Scientist: An arginine near the end of a helix stands out at this site, ringed by residues from both antibody chains. It belongs to V-type ATP synthase subunit F from a Methanomicrobiales archaeon.

The target sequence is: MKMAVLGDEDLVWGMMLAGIRKARITKGPDDTREALNEWLRSPEIGVILLAGYAADQVRPFLSTVRKSRRLYPLIIEIRDESRRESNQSDPVGSERMGGTHGEGSHG

Our starting antibody Fv is: VH: QVQLQQWGAGLLKPSETLSLTCGVYGEPVSDYYWSWVRQPPGKRLEWIGEILGDEIKYYHPSLKSRVTISLDMSKNQFSLNLTSVTAADTAVYFCARPLDGNPFYFDPWGQGTLVTVSS VL: DIQMTQSPSFVSASVGDRVTITCRASQGISSYLAWYQQKPGKAPKLVIYAASTLQSGVPSRFSGSGSGTEFTLTISSLQPEDFATYYCQHGSPYTSFGQGTKLEIK

This is the structural model for those sequences.
């Protein structure tokens, strides 16, 4: 069984560094559907990691897959907690985006 | 047991639209992938495409500009439309169901419909 | 795209013979291969899936083997009803079939 990842550049590169070889940066909802269709026909893929924003763009597609009789691949939506920080106060729109990921632990 | 029965016009002129219907007996059309496959005379089987529910359609790249596969849930049927036919589209057309819900292997198949496009 | 090539294209054999048909994939497909039997004027019938798993209702004289790029279908003792054309098939990223092997009575 293999894992595949589909999403934005940051997610895809992060998962490739973690050893996932099936990876695709999606260019929009049509591209996301195309990649999912291809991977749904790849019997060696047991898990697809899908960026939450990309999943939102293709919600009817995912609902249809999940209502069908197939058991795998498992499509796991990845919630991007880091988006919260990158969307907060950006006075300049610079790469300085507060460089901090998980600021302060919640406990 | 699931059974597939298919029908549609078998003789076409160039530029017409091929239209075939497959009736599904024994389970709802919404539960599985449903596929169309064709076989030109004396040649190998060629997969055309598939549908899962109303949202998921996947077609062979060589045909995707001319192909539409559709479901009719009220009649428990699915259909194939292939536009702008030529003599190269002459074939026996089959509808088919996936063995286990995944579109990897096909069982059962419809009985086949010969479609002839005059030259 | 993955191309499926069968050999031989044609087999002439007698009832009771052992027959082996080969399918080669243009790249590795693990065990994700099916074999179909087709008689003239009929739809294909699934014989073997996942390279070696016998489909329900298929006689045990049929067997399949192989993985990676080389696969075989074997009929251990031919019966009159086994004379047909046989196709191998793989389903990713698009379904593709071999060109077929026609098995005829000698």

Colleague: That is the target's R41. Heavy E50 pairs with its charge, heavy W47, Y58 and F104 lie against it, and light CDR3 supplies hydrogen bonds. Elsewhere, heavy CDR1 meets R69 and R70, while heavy CDR2 covers a helix around F61 and T64.

All structures and binding outcomes here are predictions, with no measurements behind them. Numbering runs sequentially along each chain, and residues not labelled heavy or light are the target's. Each design is made from, and compared with, the best so far, the incumbent.

Scientist: With light S92I, would the antibody hold the target more firmly?

Colleague: No, far less firmly, by prediction. The CDR3 serine hydrogen-bonds to S42 and the backbone of R41, whereas the isoleucine design finds no reliable placement. A branched, greasy side chain probably fits this polar spot badly. The start remains the incumbent.

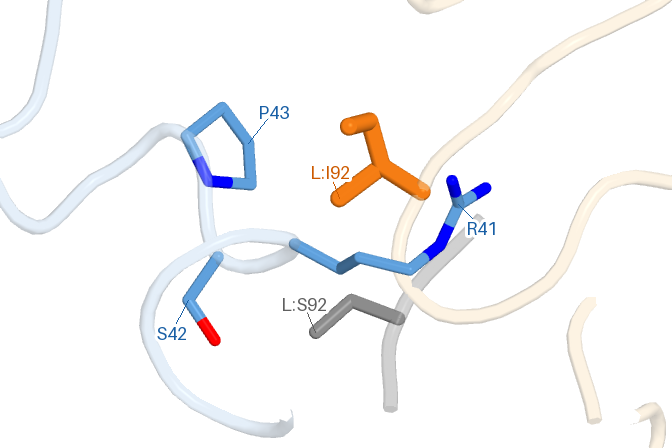
Light S92I beside R41, S42 and P43, with the old side chain gray, the new one orange and target residues blue. Here and below, any dashes link polar atoms that lie close in one sampled model; some don't hold up in repeat predictions, and the text doesn't count them.

Scientist: Does heavy N102Q bind more tightly than the incumbent?

Colleague: No, predicted binding is weaker, so it is dropped. The CDR3 asparagine hydrogen-bonds to R70. Glutamine makes no lasting contact, and neighbouring heavy P103 loses its hold on R41. The amide is the same, so the extra length may be unsettling the loop.

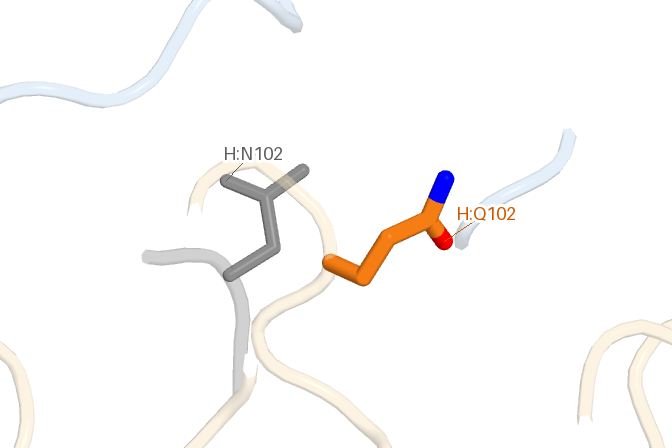
Heavy N102Q, with the old binder laid onto the new pose and no target residue near enough to draw.

Scientist: Is heavy Y32H going to bind worse?

Colleague: No, about equally in the prediction, and the incumbent stays. The CDR1 tyrosine lies against R69 and hydrogen-bonds to it, while histidine only grazes it. Heavy D31 also loosens there, but heavy D100 gains a salt bridge to R69, which may compensate.

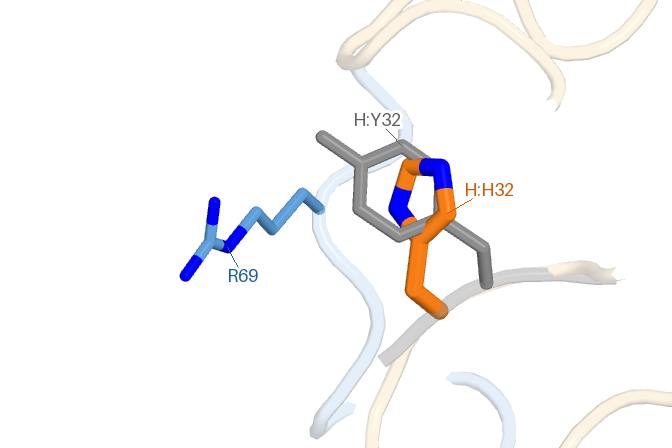
Heavy Y32H with the target's R69.

Scientist: After light G91A, is binding more or less avid?

Colleague: More avid, the prediction suggests, making this the new incumbent. Both residues hydrogen-bond to R41 through their backbone. The differences appear at R69, which gains salt bridges to heavy E27 and D100, loses hydrogen bonds to heavy D31 and Y32, and comes near the like charge of heavy R97. Alanine may steady light CDR3, but its own contacts don't explain the gain.

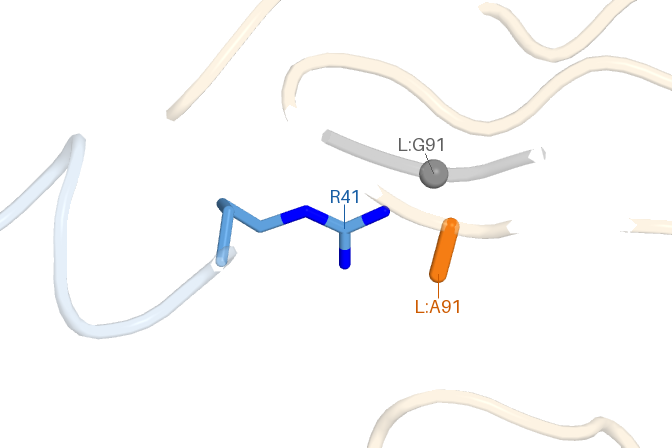
Light G91A with the target's R41.

Scientist: Does heavy E50Y weaken the interaction?

Colleague: Yes, the predicted interaction weakens sharply, and the glutamate stays. It sits in CDR2 and forms a salt bridge with R41. With tyrosine, no dependable complex emerges. Presumably an enclosed arginine needs that countercharge, and a bulky ring may crowd it too.

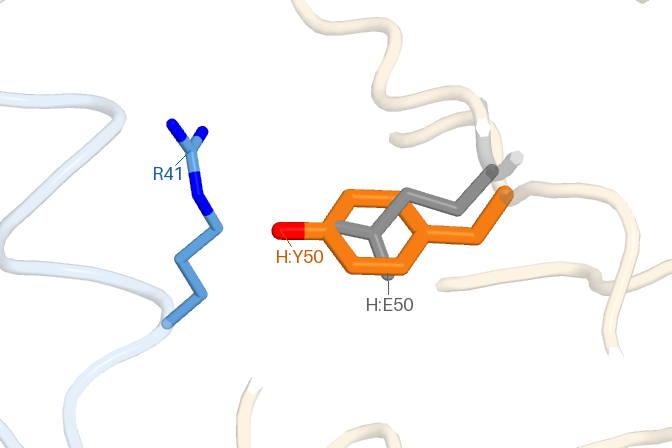
Heavy E50Y with the target's R41.

Scientist: Is heavy F104V/light S92Y/light Y94L worth pursuing?

Colleague: No, it is predicted to bind far worse. Heavy F104 rests against R41 and P43, while valine scarcely reaches R41. The tyrosine at light 92 spreads over R41, S42 and P43, but light L94 loses its predecessor's faint touch on R41, and light A91 loses its hydrogen bond. The arginine's pocket seems disturbed, though no one mutation can be blamed.

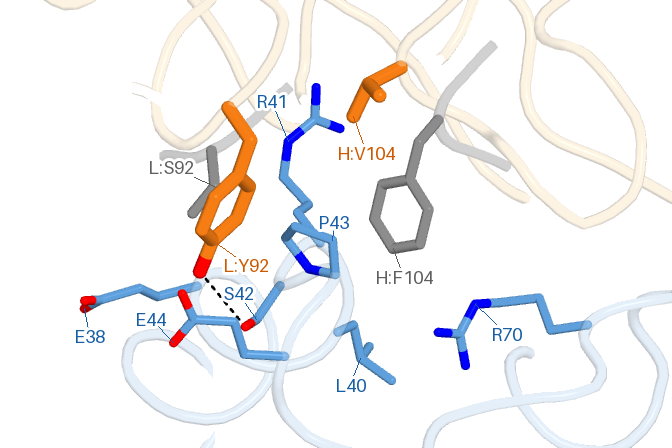
Light S92Y and heavy F104V amid target residues including R41, S42, P43 and R70.

Scientist: Would heavy E55D/heavy G101D/light P93A give a firmer hold?

Colleague: No, the expected hold is looser, so we keep the incumbent. Heavy E55 lies against P60 and T64, and heavy G101 makes backbone hydrogen bonds with R69 and L71. Neither aspartate keeps a stable contact: perhaps one is too short and the other distorts a turn that suits glycine. Light A93 gains a backbone hydrogen bond to R41 as light A91 loses one. These effects can't be separated.

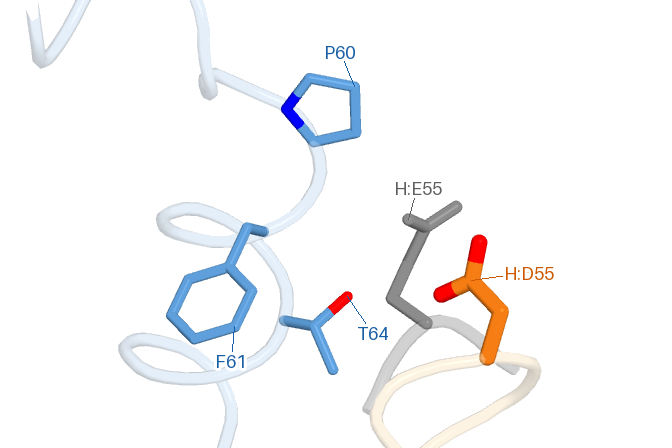
Heavy E55D with the target's P60, F61 and T64.

Scientist: Does heavy P28S/heavy G53D/light P93G bind more tightly?

Colleague: No, computed binding is much weaker, with no trustworthy pose, and it is set aside. Heavy P28 has no regular contact, heavy G53 just brushes T64, and light P93 just brushes R41. Such slight contacts don't explain the loss. Each mutation alters a proline or glycine, so loop shape may be responsible.

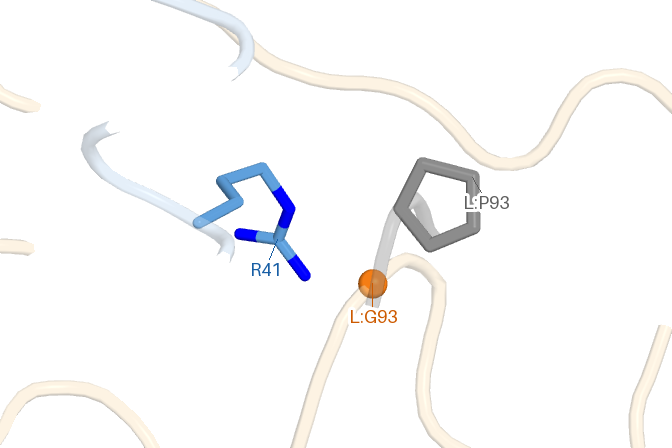
Light P93G with the target's R41.

Scientist: Is heavy L52P/heavy K57M/light P93A going to bind worse?

Colleague: Yes, far worse by prediction, so the incumbent stands. Heavy L52 sits against T64 and S68, while heavy K57 and light P93 only skim N37 and R41, respectively. The new design has no convincing placement. Proline could both remove packing and bend heavy CDR2, but it isn't tested alone.

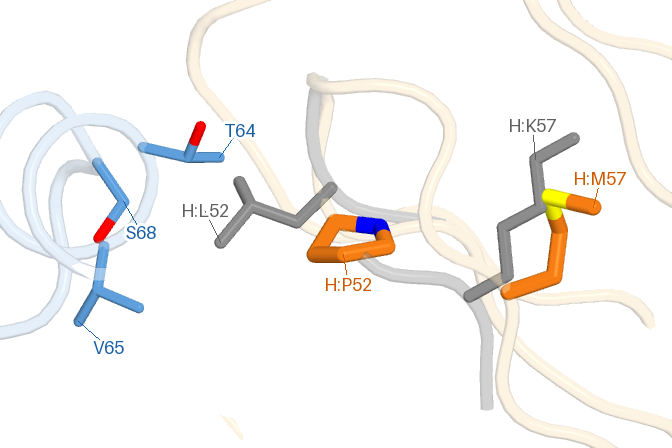
Heavy L52P and K57M near T64, V65 and S68, with the variant laid onto the earlier design's pose.

Scientist: And after heavy I56V, more avid or less?

Colleague: More avid, as modelled, and valine joins light A91 in the incumbent. Like isoleucine, it nestles against F61 and T64. Now heavy K57 also makes a backbone hydrogen bond to N37, and heavy Y58 reaches E38. Trimming one carbon may let CDR2 settle closer while keeping its hydrophobic contact.

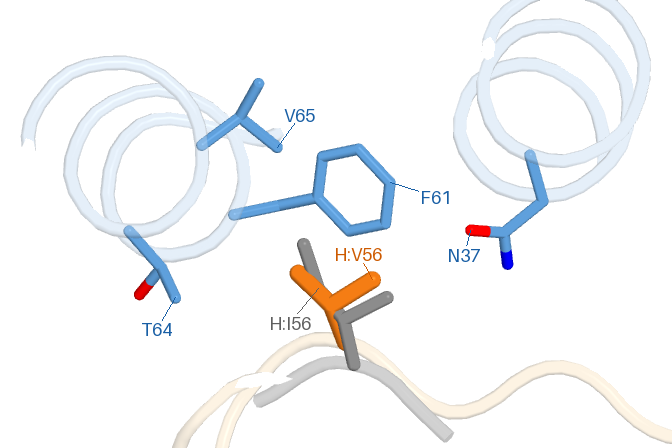
Heavy I56V with the target's N37, F61, T64 and V65.

Scientist: Does heavy Y32W/heavy P103E/light A91Q weaken the interaction?

Colleague: No, the predicted interaction tightens, and all three go forward. Tryptophan covers R69 and R70 where tyrosine covered only R69, and broad aromatic rings generally suit arginines. Heavy 103 trades contact with R70 for P43. Light Q91 keeps the backbone hydrogen bond to R41, adds one to that residue's own backbone, and leans on P43. Heavy D31 re-engages R69, although some packing on T64, P43 and E44 is lost. This comparison credits only the set.

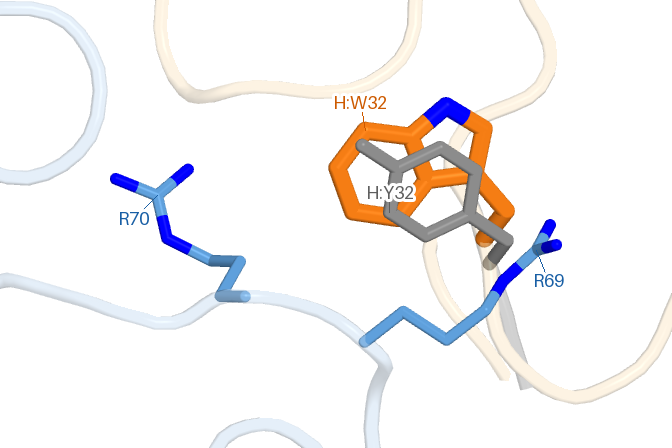
Heavy Y32W with the target's R69 and R70.

Scientist: Is light T95Y worth pursuing?

Colleague: No, it is expected to bind worse. The CDR3 threonine hydrogen-bonds to R41, which tyrosine hardly meets. Heavy E103 also leaves P43, and new contacts from light Y94 to E34 and heavy F104 to R70 evidently don't make up for it. A short side chain probably puts the hydroxyl where the arginine can use it.

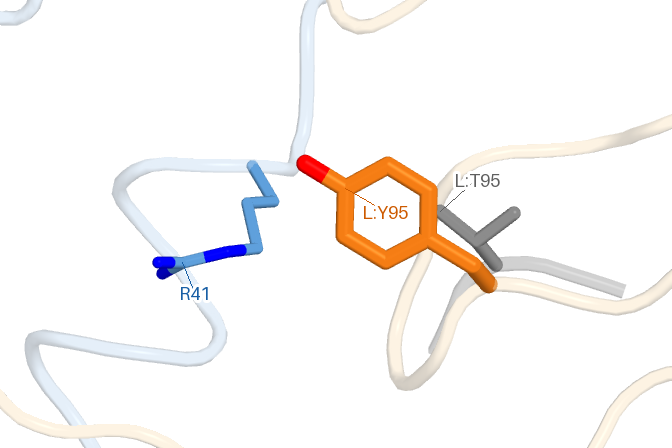
Light T95Y with the target's R41.

Scientist: Would heavy F104D make the hold firmer?

Colleague: No, less firm in the prediction, so phenylalanine stays. Aspartate replaces the ring's packing against R41 with a salt bridge. But heavy E50 already answers that charge. I infer that an aromatic wall is worth more here than another acid, which is costly to strip of water.

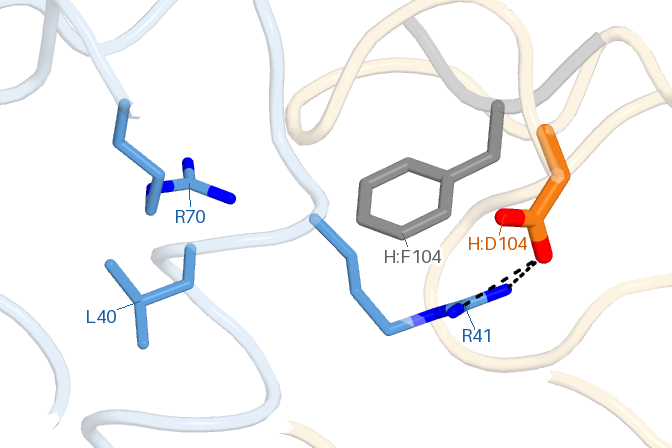
Heavy F104D with the target's L40, R41 and R70.

Scientist: Does light Q91A bind more tightly than the incumbent?

Colleague: No, predicted binding is far weaker, and we retain glutamine. Its hydrogen bonds to R41 and its contact with P43 vanish, and alanine makes no persistent contact. Heavy W47 also slips off R41, and heavy D31 loses its salt bridge to R69. This isolates one mutation of the earlier trio: alanine improves on glycine in the starting context, but alongside heavy W32 and E103, glutamine's polar reach appears crucial.

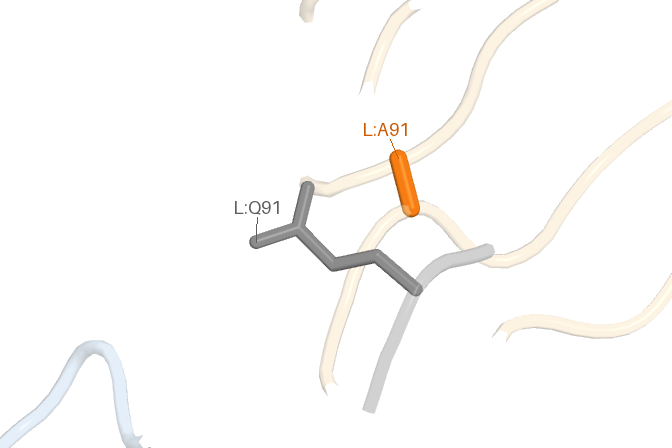
Light Q91A, with the old binder laid onto the new pose and no target residue within drawing range.

Scientist: Is light S92D going to bind worse?

Colleague: No, about equally as computed, so serine remains. The hydrogen bond to S42 fades to a glancing contact, while heavy L52 regains T64. That bond therefore looks dispensable. Considering isoleucine as well, being small and polar seems to be what counts here.

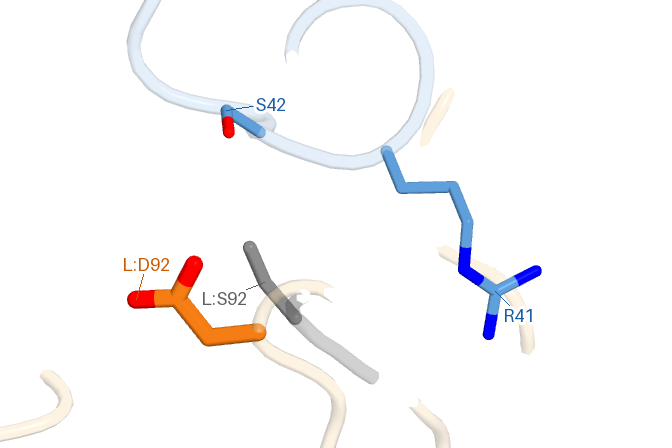
Light S92D with the target's R41 and S42.

Scientist: After heavy N102G, is binding more or less avid?

Colleague: Apparently neither: predicted binding looks unchanged, and the incumbent holds. In this background the asparagine rests on Y72 and hydrogen-bonds to its backbone. Glycine only brushes L40, R70 and Y72, and the salt bridge from heavy K64 to E34 goes too. So glutamine's earlier penalty may reflect poor fit more than a missing hydrogen bond.

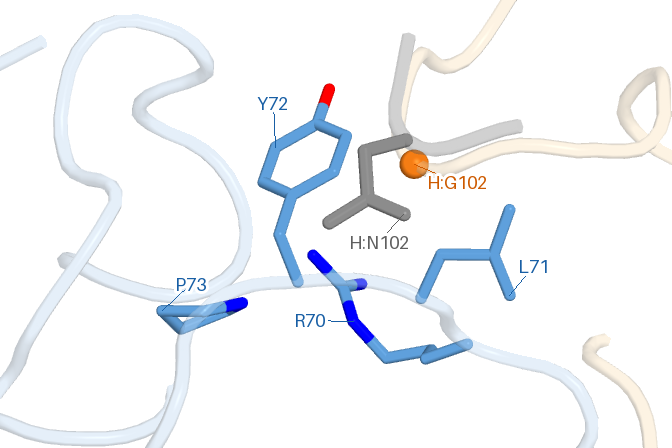
Heavy N102G with the target's R70, L71, Y72 and P73.

Scientist: Which design comes out best overall?

Colleague: The one carrying heavy Y32W/I56V/P103E and light G91Q. It is predicted to bind far better than the start, with a confidently modelled interface.

Its sequence is: VH: QVQLQQWGAGLLKPSETLSLTCGVYGEPVSDWYWSWVRQPPGKRLEWIGEILGDEVKYYHPSLKSRVTISLDMSKNQFSLNLTSVTAADTAVYFCARPLDGNEFYFDPWGQGTLVTVSS VL: DIQMTQSPSFVSASVGDRVTITCRASQGISSYLAWYQQKPGKAPKLVIYAASTLQSGVPSRFSGSGSGTEFTLTISSLQPEDFATYYCQHQSPYTSFGQGTKLEIK

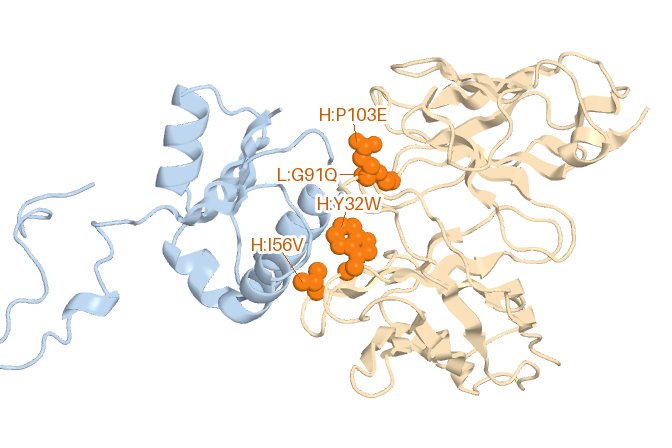
The final complex, with the target pale blue, the binder pale orange and side chains that differ from the start as orange spheres.

Scientist: So what does this target want from a binder?

Colleague: The predictions favor, above all, a fitted pocket for R41: an acid at heavy 50, an aromatic at heavy 104 alongside heavy W47 and Y58, a short hydroxyl side chain at light 95, and glutamine at light 91 reaching the target's backbone and P43. Light 92 does best small and polar.

At R69 and R70, the favored design offers acids at heavy 27 and 31 and aromatics at heavy 32 and 33, though tryptophan's own benefit is unproven, as is that of heavy E103. Against F61 and T64, a compact hydrophobe at heavy 56 is preferred.

The predictions argue against bulky replacements around R41, trading its aromatic wall for more charge, and lengthening heavy 102. Combinations that remove loop glycines or the prolines at heavy 28 and light 93 also fare poorly, although the individual culprits remain uncertain.